The binder, a nanobody, covered a patch of a bacterial phytanoyl-CoA dioxygenase made mostly of loops and short stretches of helix, where charged side chains lay among proline, valine and aromatic rings. All structures and binding outcomes here came from computation, not from measurement.

Target sequence: MGVCPVAEEHVRFYSENGYVQFKGFFSREEVAALGEALDQAVANKRERIIGQKGPVAENYALVFNQLVNLWTDYSAVKPYSFHPRLAESARRLAECRHVRIYHDHALIKPPGEKSRETNWHQDAPYWPMEPVGALSAWVAVDDVDLSNGCMQFIPGSHKYGRLEPIKLGVDGESIVDRMKQAGQPVGEPVVMDMPAGGVTFHHGCLFHYATPNRSDRPRRAFAIIYIPDYAVFRGGKEAAGAGDEMEAGKPWDHPLHPILAGEP

Starting nanobody: QVQLQESGGGLVQPGGSLRLSCIASGRTSSIGFMGWFRQVPGKERTFVSGIIWRSGFAYYVNSVKGRFTISRDRAKNTVYLQMNSLKPEDTAVYYCAASDSAPRERYWGQGTQVTVSS

This is the structural model for those sequences.
Amino acid sequence: MGVCPVAEEHVRFYSENGYVQFKGFFSREEVAALGEALDQAVANKRERIIGQKGPVAENYALVFNQLVNLWTDYSAVKPYSFHPRLAESARRLAECRHVRIYHDHALIKPPGEKSRETNWHQDAPYWPMEPVGALSAWVAVDDVDLSNGCMQFIPGSHKYGRLEPIKLGVDGESIVDRMKQAGQPVGEPVVMDMPAGGVTFHHGCLFHYATPNRSDRPRRAFAIIYIPDYAVFRGGKEAAGAGDEMEAGKPWDHPLHPILAGEP
Amino acid sequence: QVQLQESGGGLVQPGGSLRLSCIASGRTSSIGFMGWFRQVPGKERTFVSGIIWRSGFAYYVNSVKGRFTISRDRAKNTVYLQMNSLKPEDTAVYYCAASDSAPRERYWGQGTQVTVSS
Repeated sequence: MGVCPVAEEHVRFYSENGYVQFKGFFSREEVAALGEALDQAVANKRERIIGQKGPVAENYALVFNQLVNLWTDYSAVKPYSFHPRLAESARRLAECRHVRIYHDHALIKPPGEKSRETNWHQDAPYWPMEPVGALSAWVAVDDVDLSNGCMQFIPGSHKYGRLEPIKLGVDGESIVDRMKQAGQPVGEPVVMDMPAGGVTFHHGCLFHYATPNRSDRPRRAFAIIYIPDYAVFRGGKEAAGAGDEMEAGKPWDHPLHPILAGEP
Repeated sequence: QVQLQESGGGLVQPGGSLRLSCIASGRTSSIGFMGWFRQVPGKERTFVSGIIWRSGFAYYVNSVKGRFTISRDRAKNTVYLQMNSLKPEDTAVYYCAASDSAPRERYWGQGTQVTVSS
């Protein structure tokens, strides 16, 4: 029964700028329950947290910890991964007939002086789909601002399309710097501060960034990536592990990528 | 249902240009996305370019970006692909596609051959 907040003005804004923000999408009570579910998921995966071992994994853990496909293992998370208001919002923003889930993920930015930025990048280079029309909903589980790793976007940067990826966790790697060195115009960033329960949606090719978390607590966010009906599987590896069970050039028709909103 | 008819293919020398057209007819009110795929014999169809019908937002595979331009005319139910600076590797059968409600019911045209050869 949830009412989708996306109106025509938001679709136009999203098309032009590559993002949209809703500061009160969920109540604090709703996201507190999500936070508890995420905390349990992280605790249950403790022995498998790769970012706490090895030099590369150690640097990556200072950027953030990421758990993917939580809905498959955690029934308390699934109502948020499959949330109908989020899915319908994504469908309207993507201007498509239906959306499927690519995957969900928890994004935990560690606190303290060793916390590192999530440098300017795109998500789309990691996604095996064409066209790259997929988008992410990013749910603030905690209040976010510049002190604890809130997101920043470069409006309109999704119009550059899919570019060569950067390596997260490697010092000095920034897609913004790469564009400037190539003589390409890059706009000014905007800050996506918001209270717990706020949500942003951003296009997979949008340049985005998160500051280090200089607070005294981990910053928790939960994200869902949506595939529009017009995107096909490109072949290769994909995070949910279904790549060997799908054919390149075909729709994402697989049990790990169910339709969450719109007509089949 | 939706019927798609491509035209504009042919033989062209490297560096040349072609303009493909695809006219949609039938139950076109359900179309939200139209585009082009291409196929080389023995290979799978691959995405080339597509356009969101309402907004006109265009997508391109990286190998054609800057050389190909997709556009649409909503009044004529037609999508166009302007193909400039053509290369031998662009040689393929080009298929018009329109998205529909079911995965298996993406509508396809019959295809139009594009050959880039000296």

Residues are numbered sequentially along each chain, not by an antibody scheme. The nanobody's CDR2 lay over the target's Glu95, His158 and Pro131, and its CDR3 ran past the target's Arg97 and Tyr230. Each mutant was built on the best design so far, the reference, and compared with it.

## Y59F and A102F

Tyr59 in CDR2 rested on the target's Pro131, Val132 and Gly133 and hydrogen-bonded to His203, while Ala102 in CDR3 grazed Arg97 and Pro264. Against the target, the mutant was predicted to perform far worse than the reference. It could not be placed reliably. Losing the tyrosine hydroxyl or adding bulk at 102 could each have been responsible.

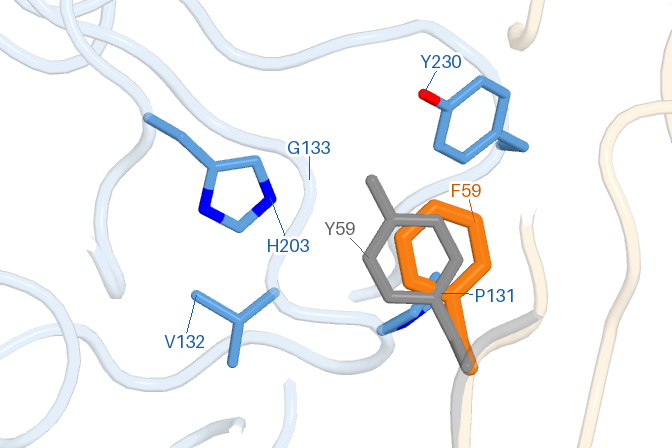
Y59F overlaid on the earlier pose near target Pro131, Val132, Gly133, His203 and Tyr230, with the old side chain gray, the new one orange and target residues blue. Only one of the repeated predictions is pictured each time, with dashes for its possible hydrogen bonds; the text goes by what most predictions agree on, which may be fewer bonds.

## G32T and P103S

Gly32 in CDR1 had no lasting contact, and Pro103 in CDR3 only brushed the target's Arg100 and Pro251. Predicted binding with these substitutions improved, and the mutant became the reference. Thr32 just reached Glu95, and the Ser103 backbone hydrogen-bonded to Arg97. Removing proline may have freed the loop to make that bond, although Thr32 could have shared the credit.

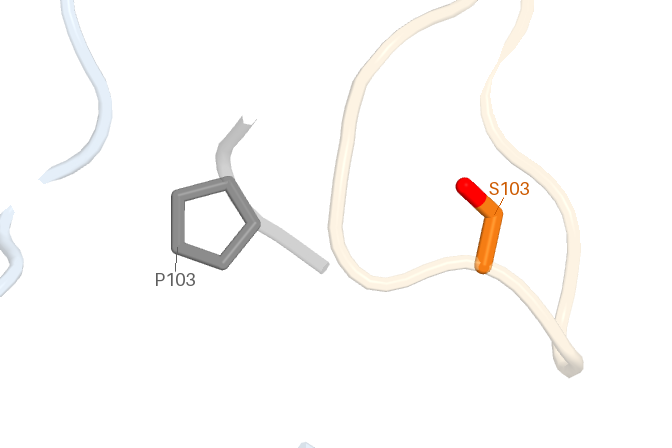
P103S, with the old binder overlaid on the new pose and no target residue near enough to draw.

## F57Y and S103Q

Phe57 in CDR2 lay against the target's His158, and Ser103 made its backbone bond to Arg97. Given both substitutions, the mutant was expected to fall far short of the reference. No dependable pose emerged, so there were no contacts to show which of the larger side chains was at fault.

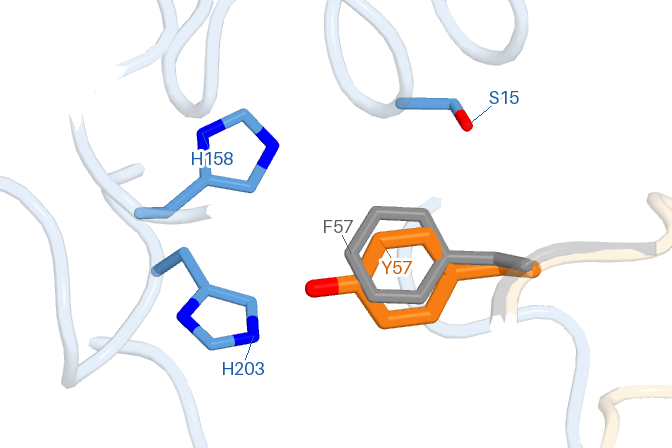
F57Y overlaid on the earlier pose near target Ser15, His158 and His203.

## S101L

Ser101 in CDR3 only skimmed the target's Arg97 and Glu263 in the reference. The S101L mutant was predicted to perform better and took its place. Leu101 packed against Arg97 and hydrogen-bonded to it through the backbone. Arginine has a long hydrocarbon stem below its charged tip, which probably suited the leucine.

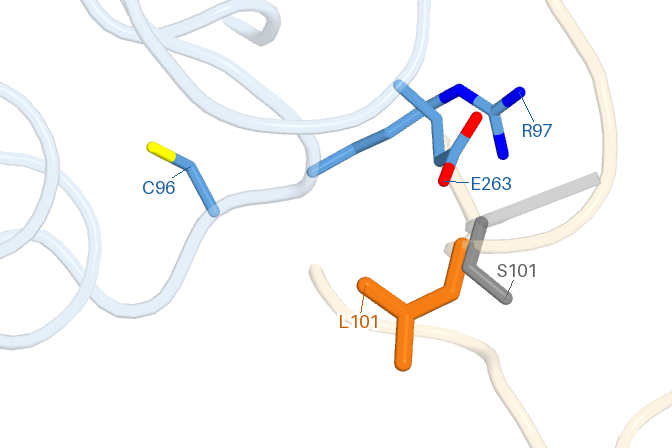
S101L beside target Cys96, Arg97 and Glu263.

## I52L and R104P

Ile52 in CDR2 sat against the target's Glu95 and Tyr230, and Arg104 in CDR3 against Pro264. Modelled binding improved, and both substitutions were carried forward. Leu52 kept the same partners, while Pro104 lightly touched Arg97 and Pro264. The binder's Ser55 gained a backbone hydrogen bond to Glu95, though its Phe33 lost its packing on Pro131. A better-seated CDR2, a stiffer CDR3 or less positive charge near Arg97 might explain the gain.

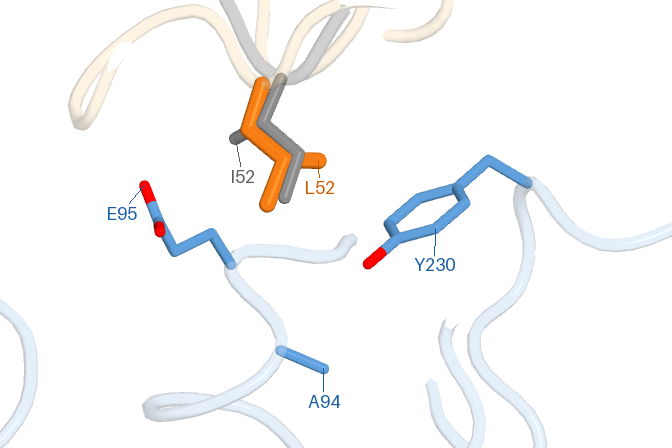
I52L beside target Ala94, Glu95 and Tyr230.

## S99G and L101I

Ser99 in CDR3 grazed the target's Asp229, and Leu101 held Arg97 by packing and a backbone bond. This mutant was expected to fall short of the reference. Gly99 made no persistent contact, and Ile101 merely brushed Arg91 and Arg97. Branching next to the backbone may have spoiled the fit at 101, and glycine may also have loosened the loop.

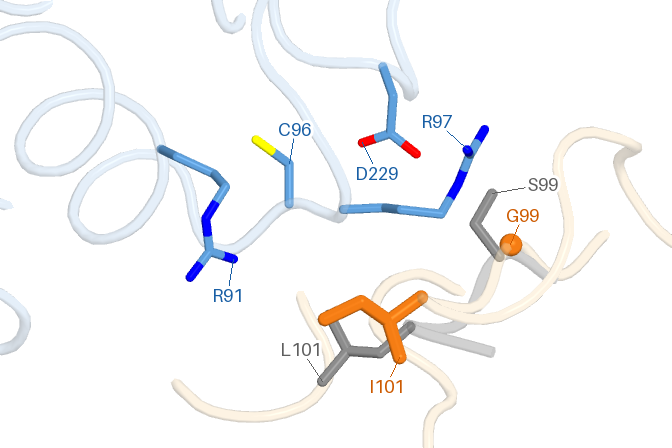
L101I and S99G near target Arg91, Cys96, Arg97 and Asp229.

## F57E and D100I

Phe57 leaned on the target's His158, whereas Asp100 in CDR3 made only glancing contact with Arg97. The mutant was predicted to perform far worse than the reference, and its position on the target was uncertain. Exchanging a packed ring for a carboxylate was the likelier cause, but Ile100 could not be excluded.

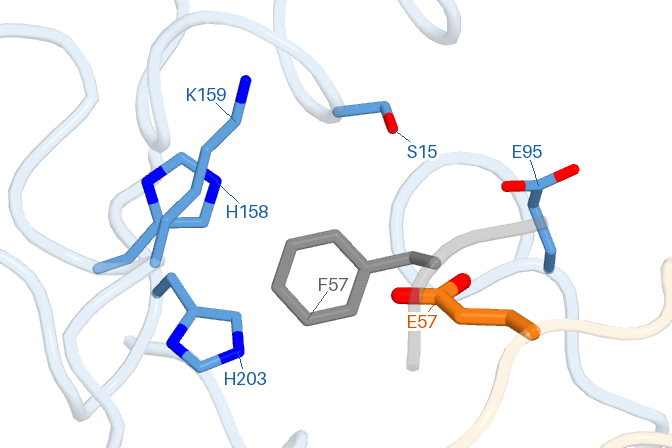
F57E near target Ser15, Glu95, His158, Lys159 and His203.

## L52K and R106S

Leu52 packed against the target's Glu95 and Tyr230, and Arg106 in CDR3 hydrogen-bonded to the Tyr230 backbone. Computed binding worsened. Lys52 still lay on Glu95 and added a salt bridge to it, and the binder also gained Thr32 packing on Cys96 and a Ser99 hydrogen bond to Asp229. However, neither Lys52 nor Ser106 held Tyr230, a loss that apparently outweighed the gains.

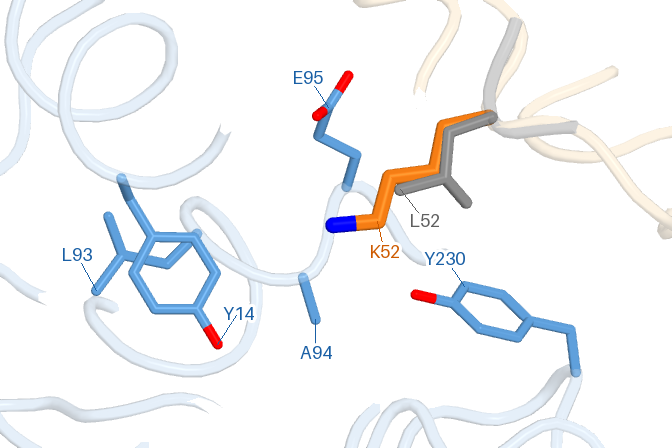
L52K among target Tyr14, Leu93, Ala94, Glu95 and Tyr230.

## D100T

Asp100 lay at the fringe of the target's Arg97. Given D100T, the mutant was expected to roughly equal the reference, which was retained. Thr100 touched Arg97 just as lightly, suggesting that the aspartate's charge had contributed little.

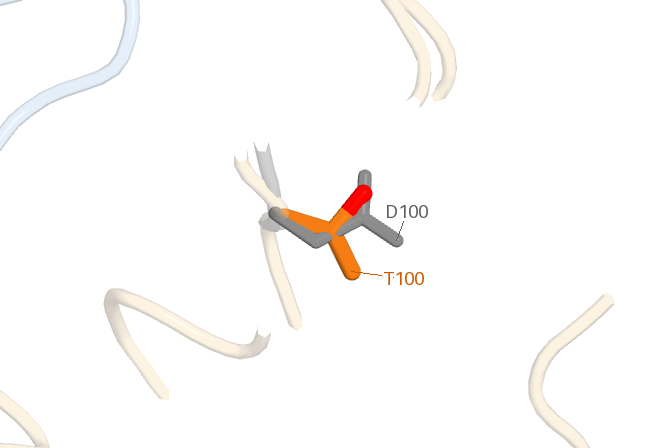
D100T, with no target residue close enough to appear.

## F57D

Here the Phe57 ring, which lay on the target's His158, was replaced on its own. The mutant was predicted to perform far worse than the reference. It had no reliable pose, so an acid at this position was enough to do the damage. Aspartate probably could not replace the ring's packing, and it may have been repelled by the target's nearby Glu95.

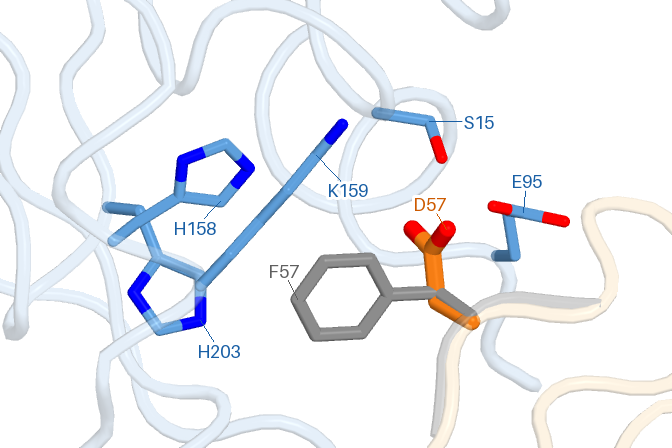
F57D overlaid on the earlier pose near target Ser15, Glu95, His158, Lys159 and His203.

## S55R

Ser55 in CDR2 hydrogen-bonded to the target's Glu95 through both side chain and backbone. Predicted binding with S55R worsened. Arg55 formed salt bridges with Glu8 and Glu95 and packed on Val11, Arg12 and Glu95, but brought its charge close to that of Arg12. The binder's Leu52 came off Glu95, while Phe33 regained Pro131. The new contacts seemed not to repay the repulsion and the loss of serine's close fit.

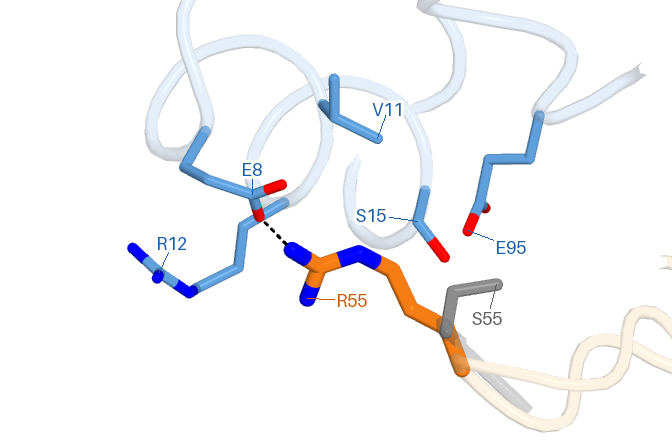
S55R among target Glu8, Val11, Arg12, Ser15 and Glu95.

## S55I and L101V

Ser55 anchored CDR2 to the target's Glu95, and Leu101 anchored CDR3 to Arg97. The mutant was expected to fall far short of the reference. Ile55 packed on Arg12 without bonding to Glu95, and Val101 kept the backbone bond to Arg97 but not the packing. Weakening both anchors probably cost more than the binder recovered through an Arg54 salt bridge to Glu95 and Phe33 packing on Pro131.

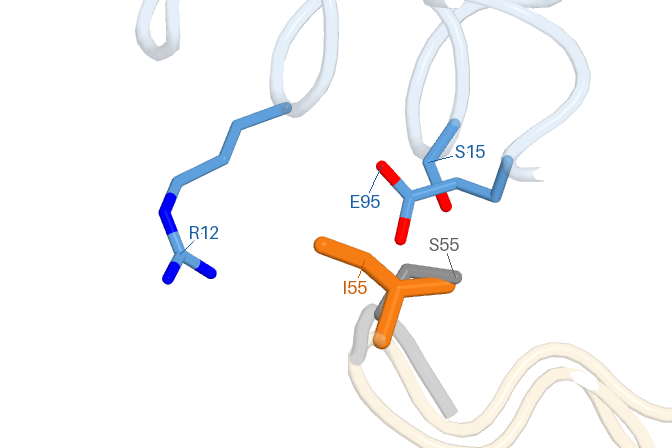
S55I near target Arg12, Ser15 and Glu95.

## S99N and A102D

Ser99 and Ala102 made only faint contact with the target's Asp229 and Arg97, respectively. The mutant was predicted to perform better and became the reference. Asn99 brushed Asp229 and Tyr230, and the Asp102 backbone hydrogen-bonded to Arg97. Negative charge near that arginine may have helped, although no salt bridge appeared and neither substitution was tested alone.

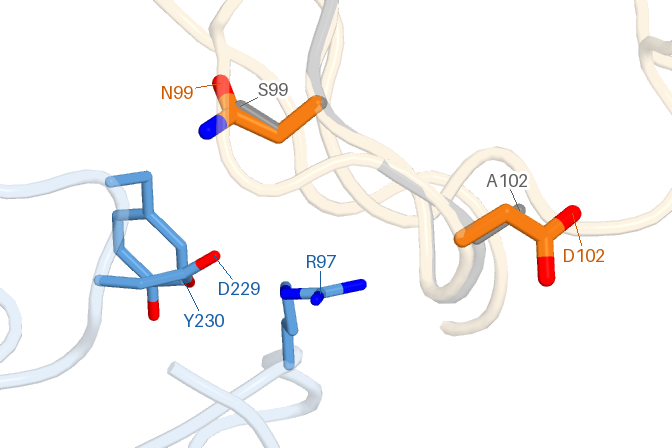
S99N and A102D near target Arg97, Asp229 and Tyr230.

## R106Y

Arg106 donated a hydrogen bond to the backbone of the target's Tyr230. Modelled binding with R106Y worsened. Tyr106 kept a bond to that backbone and also packed on Tyr230, so the contacts did not explain the decline.

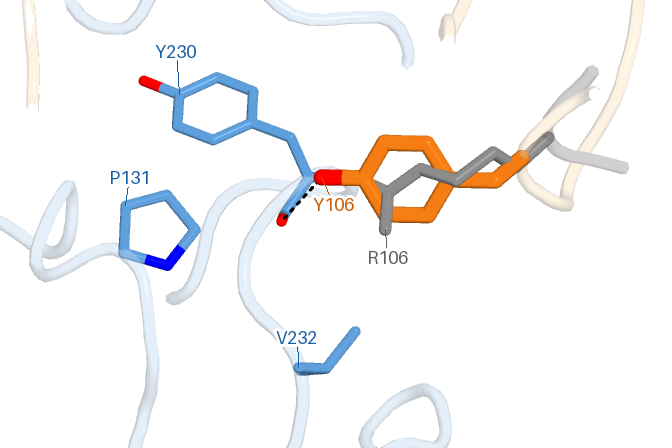
R106Y beside target Pro131, Tyr230 and Val232.

## F57Y and D100T

Phe57 rested on the target's His158, and Asp100 skimmed Arg97. This mutant was expected to fall short of the reference. Tyr57 hydrogen-bonded to the His158 backbone and packed on His158, Lys159 and His203, while Thr100 remained peripheral. Yet the binder's Leu52 lost its packing on Glu95, and its Asn62 lost a bond to the Arg162 backbone. Since D100T alone had been about neutral in an earlier reference, the added hydroxyl probably did the harm by shifting the binder.

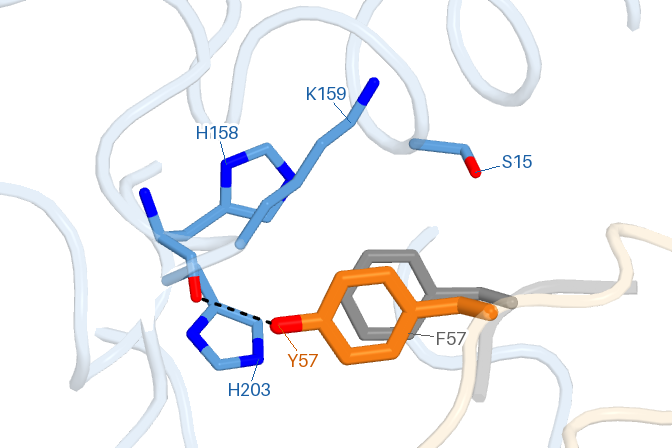
F57Y beside target Ser15, His158, Lys159 and His203.

## S55V and P104L

Ser55 was hydrogen-bonded to the target's Glu95, and Pro104 grazed Arg97 and Pro264. The mutant was predicted to perform far worse than the reference and could not be placed with confidence. Valine has no hydroxyl to offer Glu95, and leucine may have relaxed CDR3, but the two effects could not be separated.

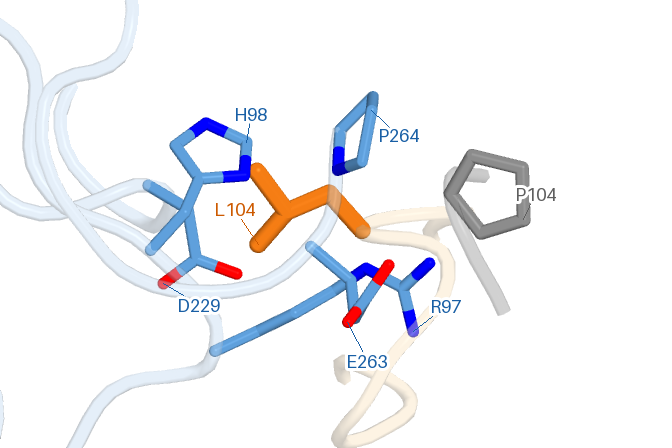
P104L overlaid on the earlier pose near target Arg97, His98, Asp229, Glu263 and Pro264.

## What the predictions favored

The best design carried G32T, I52L, S99N, S101L, A102D, P103S and R104P. It had a confidently modelled interface and was predicted to bind far better than the starting nanobody.

Final nanobody: QVQLQESGGGLVQPGGSLRLSCIASGRTSSITFMGWFRQVPGKERTFVSGILWRSGFAYYVNSVKGRFTISRDRAKNTVYLQMNSLKPEDTAVYYCAANDLDSPERYWGQGTQVTVSS

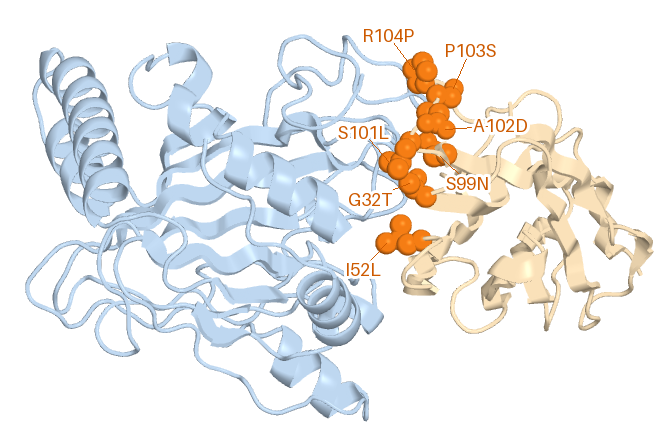
The final complex, with the target pale blue, the binder pale orange and the side chains that differ from the start as orange spheres.

In CDR2, the predictions favored leucine at 52 against the target's Glu95 and Tyr230, a small hydroxyl side chain at 55 for Glu95, and an unsubstituted phenyl ring at 57 on His158. Tyr59 on the Pro131 loop and His203 also looked worth keeping, though it was never changed alone. In CDR3, they favored leucine at 101 along the target's Arg97, backbone hydrogen bonds to that arginine from 101 and 102, and arginine at 106 for the Tyr230 backbone. Position 100 accepted either aspartate or threonine.

The binder's Phe33, Phe47, Arg54, Asn62 and Lys65 supplied further contacts but went untested. The predictions argued against acids or tyrosine at 57, arginine at 55 and tyrosine at 106, and, less cleanly because they came in paired substitutions, against lysine at 52 and β-branched hydrophobic residues at 55 or 101. Extra salt bridges did not rescue the predicted binding of mutants that disturbed the existing fit at Glu95, Arg97 or Tyr230.